Nanobody substitutions against a bacterial DUF3630 family protein

Target, a DUF3630 family protein: MASSLAAVEEPQMNWRIAQTDRDAEVVMLVNPALDWDSFPTLAEALLQEWELVALERECSADRHSWLLEFEGSRFRLEYEHYSGCWLAVEQPADAEVLLWLARQHQG

Starting nanobody, numbered sequentially along the chain: EVQLLESGGGEVQPGGSLRLSCAASGFTFSDNAMSWYRQAPGKQREWVSTITSDGTTYYAESVKGRFTISRDNAKNTLYLQMSSLRAEDTAVYYCAKYYYKPLPPPGTYRAELYWGQGTLVTVKP

Modelled complex:
């Protein structure tokens, strides 16, 4: 009978909004399990929770940049080692949709 | 060429269990994170679970505690053990992986999901 109590905890998949910067039109996100390697998995969970669709998924050695769509509006989900993780708009006209979407998931 | 072949689907009563398998070939299986997705009739394909190359597991909230993803790198096979099945788990289940396509700037890539043909799981009402 296996009785190990030193079970490895699964990473938490808690996305939270750390800050909404209205002037920069950016929503800063945090997730304790987030790093470059975990980003694709955690981002897929975010997309499902926020009902976003990924149109493109780009990456390089120290960043990810995913183009997302929400009901015709487009955002970039960015991850970078020093800057963290954030959503930004592709066009200024989409900023109101991004800010509204962030309010829906303000938790 | 990359091939992912799902199997193990079928009909089951609510509360029942099924084990899905995915036979993989055409890539170095042990170096790749592997995922399960599902698509219910009339709905978009949704993420279910991922296992990384080092064995770390992730689950969608809707299946956490009921589904267990695992892999056997010696057999190039991905598994999904499903238990406590519910009617809302009825879907076609797909084995999937990211494929990284290089872009013109060196060191830049586009990730695309690559998936198999799927296996149908039906949980009777």
């Amino acid at each position: 009978m296996a009785s190990s109590l030193a079970a490895v905890e699964e990473p938490q998949m808690n996305w939270r909004i750390a800050q909404t910067d209205r002037d920069a039109e950016v929503v800063m996100l945090v997730n304790p399990a987030l790093d470059w390697d975990s980003f694709p998995t955690l981002a897929e969970a975010l997309l499902q929770e926020w009902e976003l669709v990924a149109l493109e998924r780009e990456c390089s050695a120290d960043r990810h940049s995913w183009l997302l769509e929400f009901e015709g509006s487009r955002f970039r989900l960015e991850y970078e080692h020093y800057s963290g993780c954030w959503l930004a708009v592709e066009q200024p006209a989409d900023a109101e949709v991004l800010l509204w979407l962030a309010r829906q998931h303000q938790g | 060429e990359v091939q992912l072949l799902e199997s193990g689907g079928g009909e089951v009563q609510p509360g029942g269990s099924l084990r899905l398998s995915c036979a993989a070939s055409g890539f170095t299986f042990s170096d790749n994170a592997m995922s399960w997705y599902r698509q219910a009739p009339g709905k978009q394909r949704e993420w279910v679970s991922t296992i990384t190359s080092d064995g770390t597991t992730y689950y969608a909230e809707s299946v956490k505690g009921r589904f267990t993803i695992s892999r056997d790198n010696a057999k190039n096979t991905l598994y999904l053990q499903m238990s406590s099945l519910r009617a809302e788990d009825t879907a076609v289940y797909y084995c999937a992986k990211y494929y990284y396509k290089p872009l013109p700037p060196p060191g830049t890539y586009r990730a695309e999901l690559y998936w198999g043909q799927g296996t149908l799981v039906t949980v009777k009402p």

Every structure and outcome below is a computed prediction, and none is an experimental measurement.

1. With Y98R in place, predicted binding to the target is weaker than for the parent sequence, here the starting nanobody. Binder Y98, in CDR3, rests against target P40 and R57 and hydrogen bonds to E44. The mutant has no reliable bound structure. Arginine could in principle pair with target E44, but it gives up the ring and may bring an unwelcome positive charge near target R57. Y98 stays.

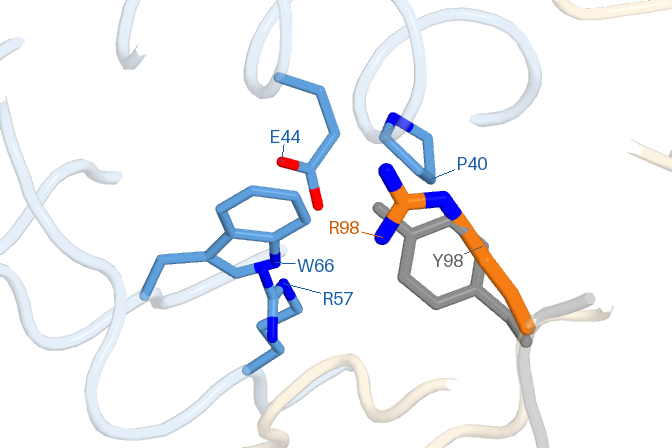
Y98R laid onto the parent's pose, with the old side chain gray, the new one orange, and target P40, E44, R57 and W66 blue. Only one of the repeated predictions is pictured each time, with dashes for its possible hydrogen bonds; the discussion ignores those that don't recur across predictions.

2. If the binder takes on T108G, its engagement with the target is expected to be impaired. T108 in CDR3 only grazes target C59 and S60, yet the mutant cannot be placed with confidence. Glycine may loosen the loop just where binder Y109 makes a backbone hydrogen bond with target C59. The substitution is dropped.

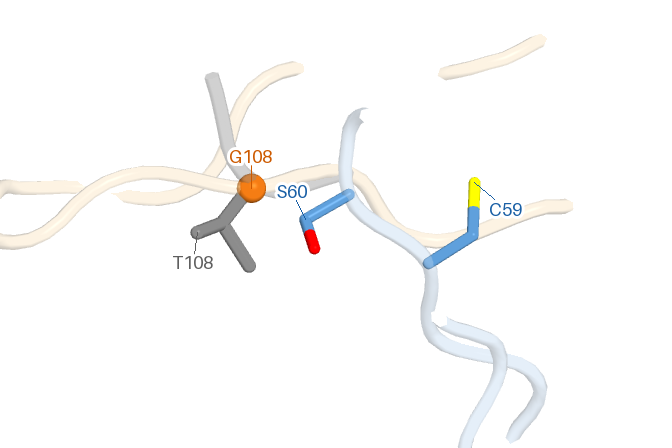
T108G with target C59 and S60.

3. The complex formed by the target and the binder bearing L113N is predicted to be looser than with the parent sequence. L113 in CDR3 lies at the fringe of target E44 and R57, and such light contact does not explain why the mutant's binding mode becomes uncertain. Leucine may support the loop in a way that polar asparagine cannot. L113 is retained.

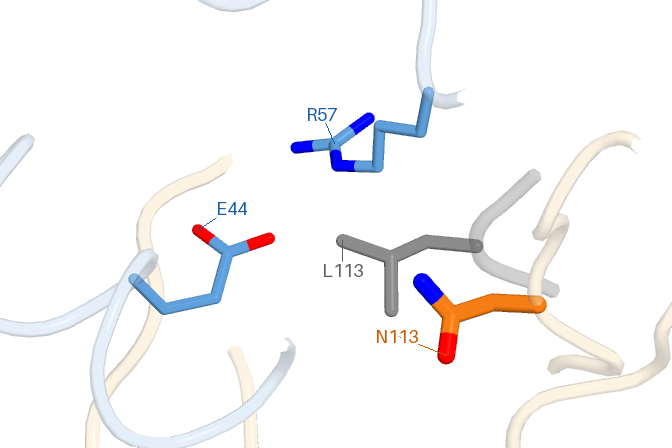
L113N with target E44 and R57.

4. As long as T57N is included, the binder is expected to track the parent sequence closely. T57 in CDR2 brushes target E10 and P11, while asparagine makes no lasting contact. Exchanging one small polar residue for another seems to matter little at this edge of the interface. The parent sequence is unchanged.

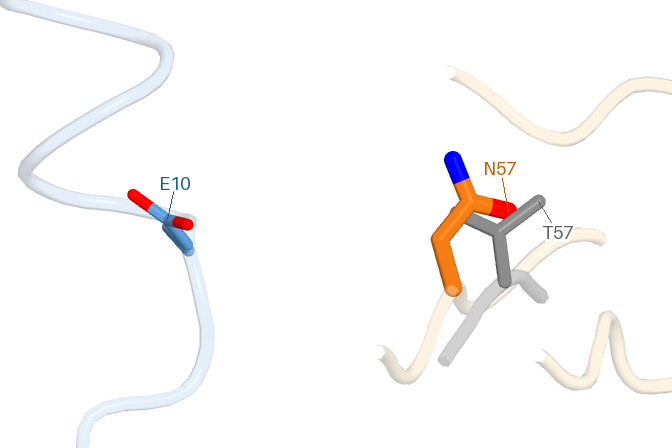
T57N with target E10.

5. The Y58P mutant is predicted to show weaker binding than the parent sequence. Binder Y58, in CDR2, lies against target P11, M13, T41 and L42, a largely nonpolar patch. With proline, no dependable complex emerges. Although nonpolar, proline lacks a backbone NH and may distort the strand that presents this position to the target. It is not carried forward.

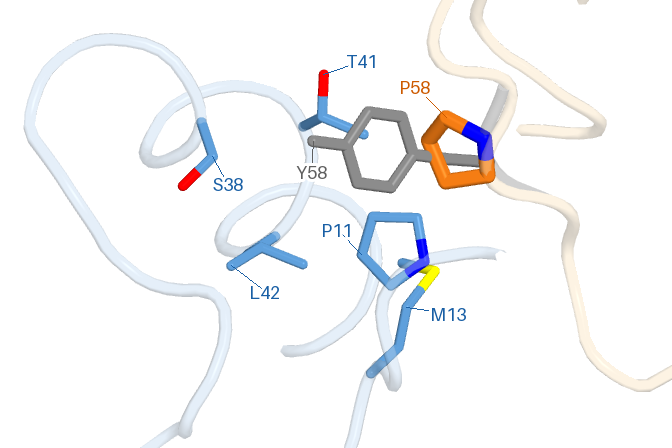
Y58P laid onto the parent's pose, with target P11, M13, S38, T41 and L42.

6. Mutant Y98K is classified by prediction as affinity-reducing. It removes the CDR3 ring that meets target P40 and R57, along with the hydroxyl available to E44, and its own placement is unresolved. Both lysine and arginine fall short, suggesting that a positive charge near target E44 cannot replace the shape and hydrogen bonding of tyrosine. Y98 stays.

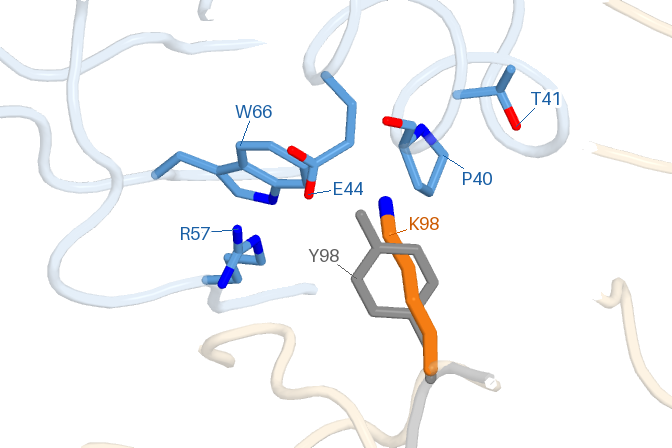
Y98K laid onto the parent's pose, with target P40, T41, E44, R57 and W66.

7. With T50G in place, modelled binding is stronger than for the parent sequence. T50 in CDR2 presses on target T41, whereas glycine hardly reaches it. The gains appear nearby: binder T52 now meets target T41, and framework Y37 hydrogen bonds to target E44. Binder W47 trades its backbone hydrogen bond to target Q48 for packing against that residue. Removing the side chain plausibly lets the target helix settle against the surrounding binder surface. T50G joins the parent sequence.

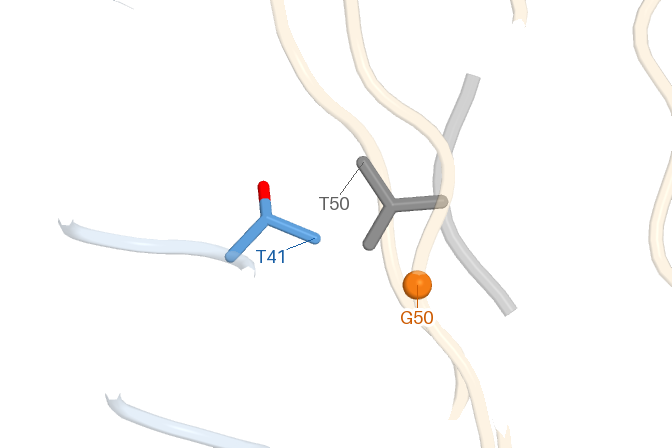
T50G with target T41.

8. If the binder takes on G107P, its engagement is expected to be severely impaired relative to the new parent sequence. G107 in CDR3 only skims target C59, S60 and A61, and the mutant finds no convincing bound arrangement. The cost probably lies in loop shape, since proline forbids many backbone angles open to glycine. G107 is kept.

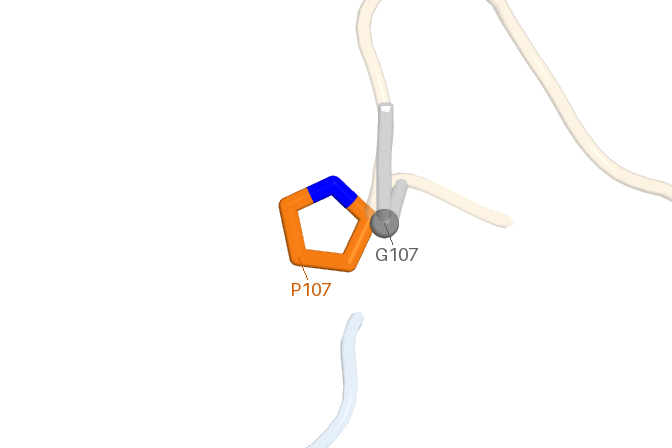
G107P, with no target residue near enough to be drawn.

9. The complex with the binder bearing A111W is modelled as far looser than with the parent sequence. A111 in CDR3 sits against target R57, and their backbones share a hydrogen bond. The mutant's contacts cannot be assigned reliably. The broad, rigid indole may be unable to fit while the two backbones remain paired. The substitution is discarded.

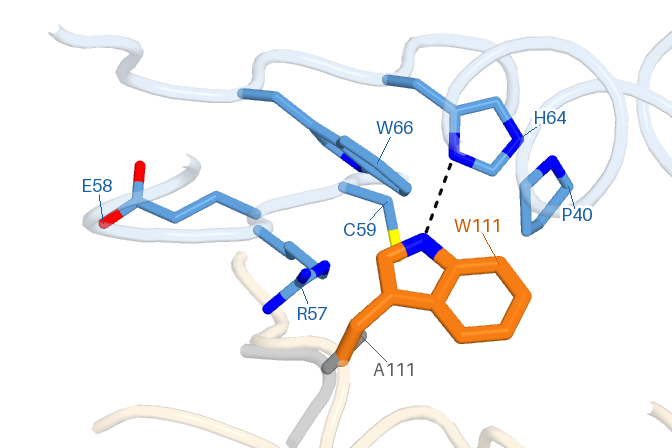
A111W with target P40, R57, E58, C59, H64 and W66.

10. As long as Y58H is included, the binder is predicted to underperform the parent sequence by a wide margin. Binder Y58 now covers target M13, T41 and L42, and the histidine mutant has no settled position on the target. Histidine keeps a ring but is more polar, which probably suits this patch poorly. The parent sequence stands.

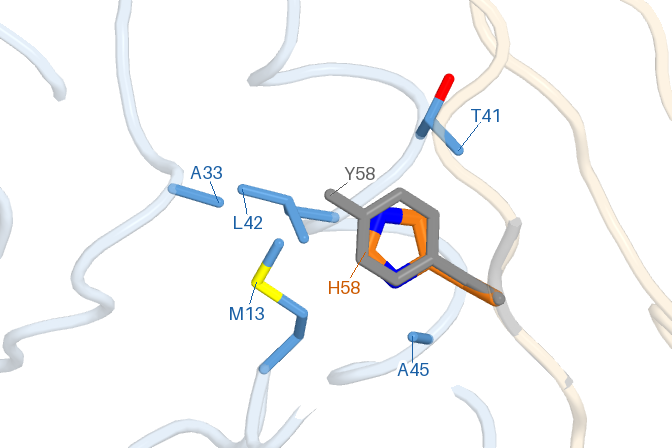
Y58H laid onto the parent's pose, with target M13, A33, T41, L42 and A45.

11. The Y98N mutant is expected to show much weaker binding than the parent sequence. In the T50G background, binder Y98 contacts target P40, E44, R57 and W66 and still hydrogen bonds to E44. No trustworthy structure results with asparagine, which can form hydrogen bonds but is probably too short to fill this site. Tyrosine is retained again.

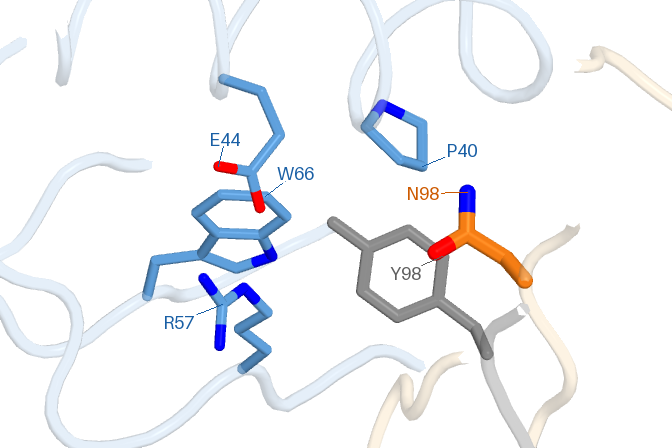
Y98N with target P40, E44, R57 and W66.

12. Mutant G50H is predicted to be strongly affinity-reducing. G50 in CDR2 makes only glancing contact with target T41, and histidine leaves the complex poorly defined. Glycine fares better than either threonine or histidine here, which supports the idea that the target helix needs this space clear. G50 remains.

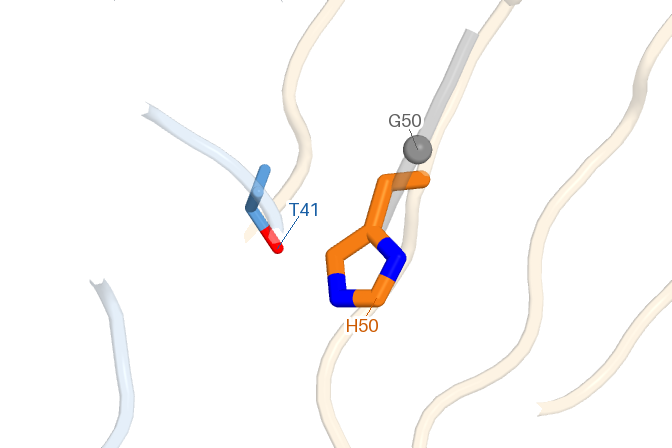
G50H with target T41.

13. With Y100P in place, computed binding is far weaker than for the parent sequence. Y100 in CDR3 leans on target C59, while the mutant cannot be positioned with any certainty. Proline both removes the aromatic surface and constrains the loop backbone, and this mutant does not separate the two effects. Y100 stays.

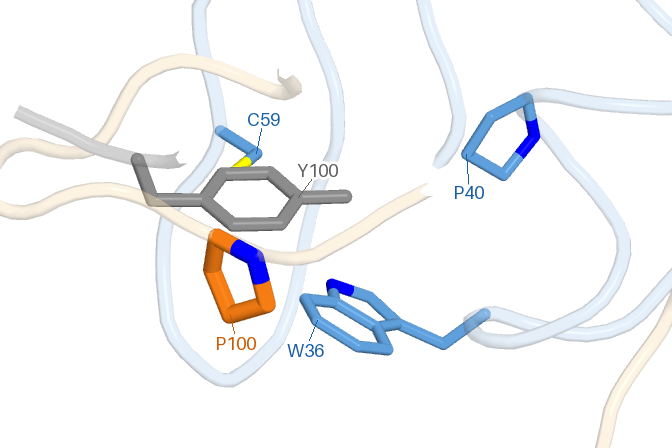
Y100P with target W36, P40 and C59.

14. If the binder takes on A111M, its engagement with the target is expected to be enhanced. Methionine keeps this CDR3 position's packing and backbone hydrogen bond with target R57, and also reaches target P40 and C59. The gain comes although binder R110 loses its salt bridge to target E56. Unlike tryptophan, a slim, flexible side chain can apparently fill the nonpolar space without parting the backbones. A111M joins T50G in the parent sequence.

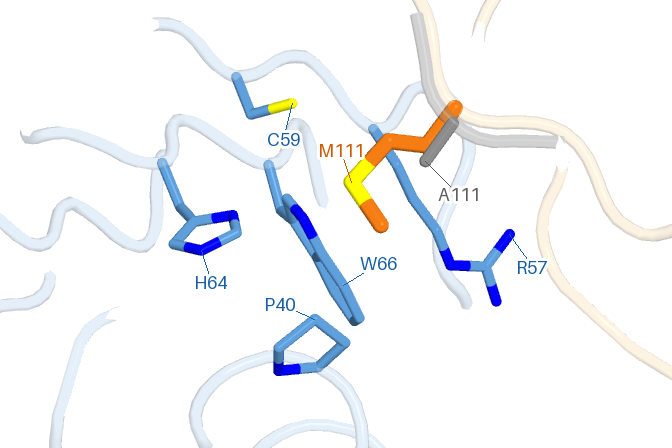
A111M with target P40, R57, C59, H64 and W66.

15. The complex with the binder bearing Y58W is predicted to be about as tight as with the parent sequence. At this stage binder Y58 touches target Q12, T41 and L42, and tryptophan adds M13 and A45. Elsewhere, binder E61 gains a backbone hydrogen bond to target Q48, while binder R110 loses its salt bridge to target E58. These changes may offset one another, as the wider contact brings no net benefit. Y58W is not adopted.

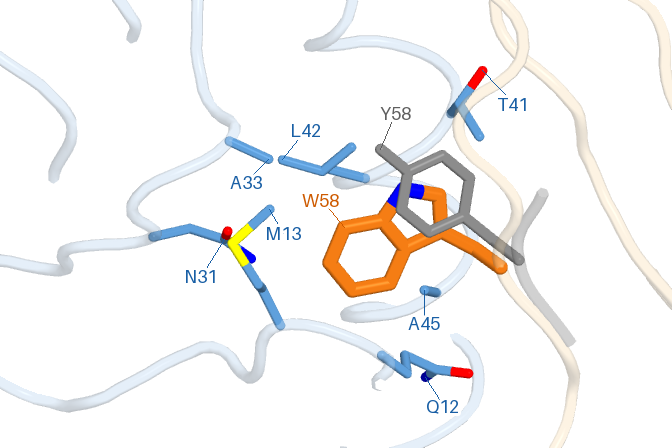
Y58W with target Q12, M13, N31, A33, T41, L42 and A45.

16. With R110K included, the binder is expected to keep pace with the parent sequence. R110 in CDR3 forms a salt bridge with target E58, whereas lysine has only faint contact with target R57 and E58. That particular bridge seems dispensable, perhaps because lysine still offers a positive charge near an acidic stretch of the target. R110 is left in place.

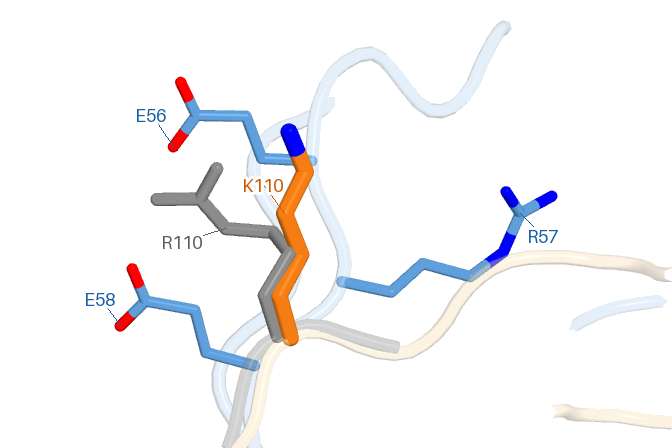
R110K with target E56, R57 and E58.

17. The R110Y mutant is predicted to show weaker binding than the parent sequence. Tyrosine gives up the salt bridge to target E58, and instead lies against target E56 and hydrogen bonds to the backbone of target L55. Read alongside the lysine mutant, this suggests that positive charge near these glutamates is worth more than the new neutral contacts. The substitution is dropped.

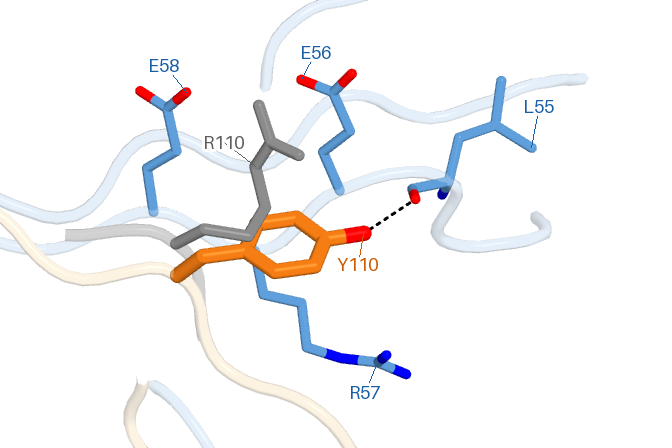
R110Y with target L55, E56, R57 and E58.

18. Mutant Y58V is predicted to be strongly affinity-enhancing. Where the CDR2 tyrosine meets target Q12, T41 and L42, valine sits on T41 and A45, one turn apart on the target helix. Binder E61 gains a backbone hydrogen bond to target Q48, and binder Y98 stops packing against target E44 but keeps its hydrogen bond there. The E61 bond also appears with tryptophan, so it is unlikely to explain the gain alone. Compact, nonpolar and well suited to a strand, valine may let the helix seat more snugly. Y58V is carried forward.

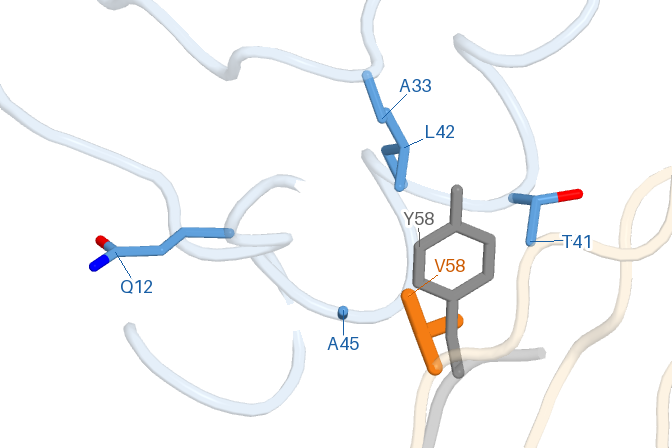
Y58V with target Q12, A33, T41, L42 and A45.

The best design overall carries T50G, Y58V and A111M. It is predicted to bind far better than the starting nanobody, and its interface is modelled with confidence.

Final sequence: EVQLLESGGGEVQPGGSLRLSCAASGFTFSDNAMSWYRQAPGKQREWVSGITSDGTTVYAESVKGRFTISRDNAKNTLYLQMSSLRAEDTAVYYCAKYYYKPLPPPGTYRMELYWGQGTLVTVKP

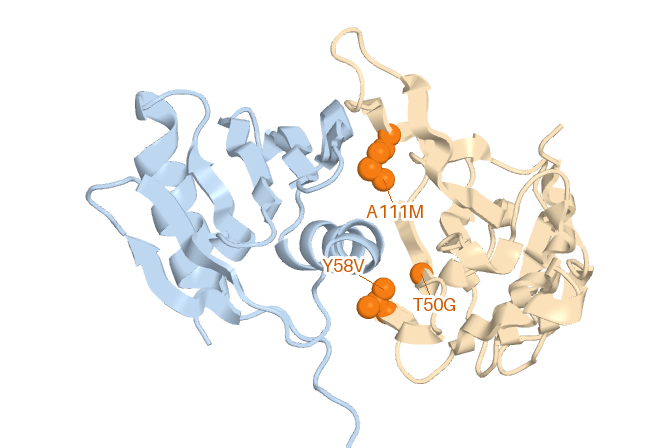
The whole final complex, with the target pale blue, the binder pale orange, and the side chains that differ from the start as orange spheres.

The predictions favor a binder that holds two parts of this target, the helix spanning S38 to Q48 and the strand spanning E56 to S60. On the helix, the binder's framework supplies Y37 for a hydrogen bond to target E44, W47 against target E44, A45 and Q48, and A60 and E61 at target Q48. In CDR2, T52 meets target S38 and T41, while T56 reaches target M13 in a nearby loop. A close fit appears to count for more than bulk here, with glycine preferred at binder position 50 and a compact hydrophobic residue, valine, at 58.

Along the strand, the favored CDR3 pairs its backbone with the target's, binder Y109 with target C59 and binder M111 with target R57. Position 111 does best with a flexible nonpolar side chain that extends to target P40. Binder Y100 and L103 cover target C59 and E58, respectively. Tyrosine is preferred at binder position 98, where it rests on target P40 and hydrogen bonds to both that residue's backbone and target E44. A positive residue seems useful at binder position 110, although its salt bridge is not among the main contacts of the final design.

The predictions disfavor proline at binder positions 58, 100 and 107, histidine at 50 or 58, tryptophan at 111, tyrosine at 110, and arginine, lysine or asparagine at 98. They also argue for care with binder G107, T108 and L113, which make little contact with the target but may hold CDR3 in the shape its other contacts require.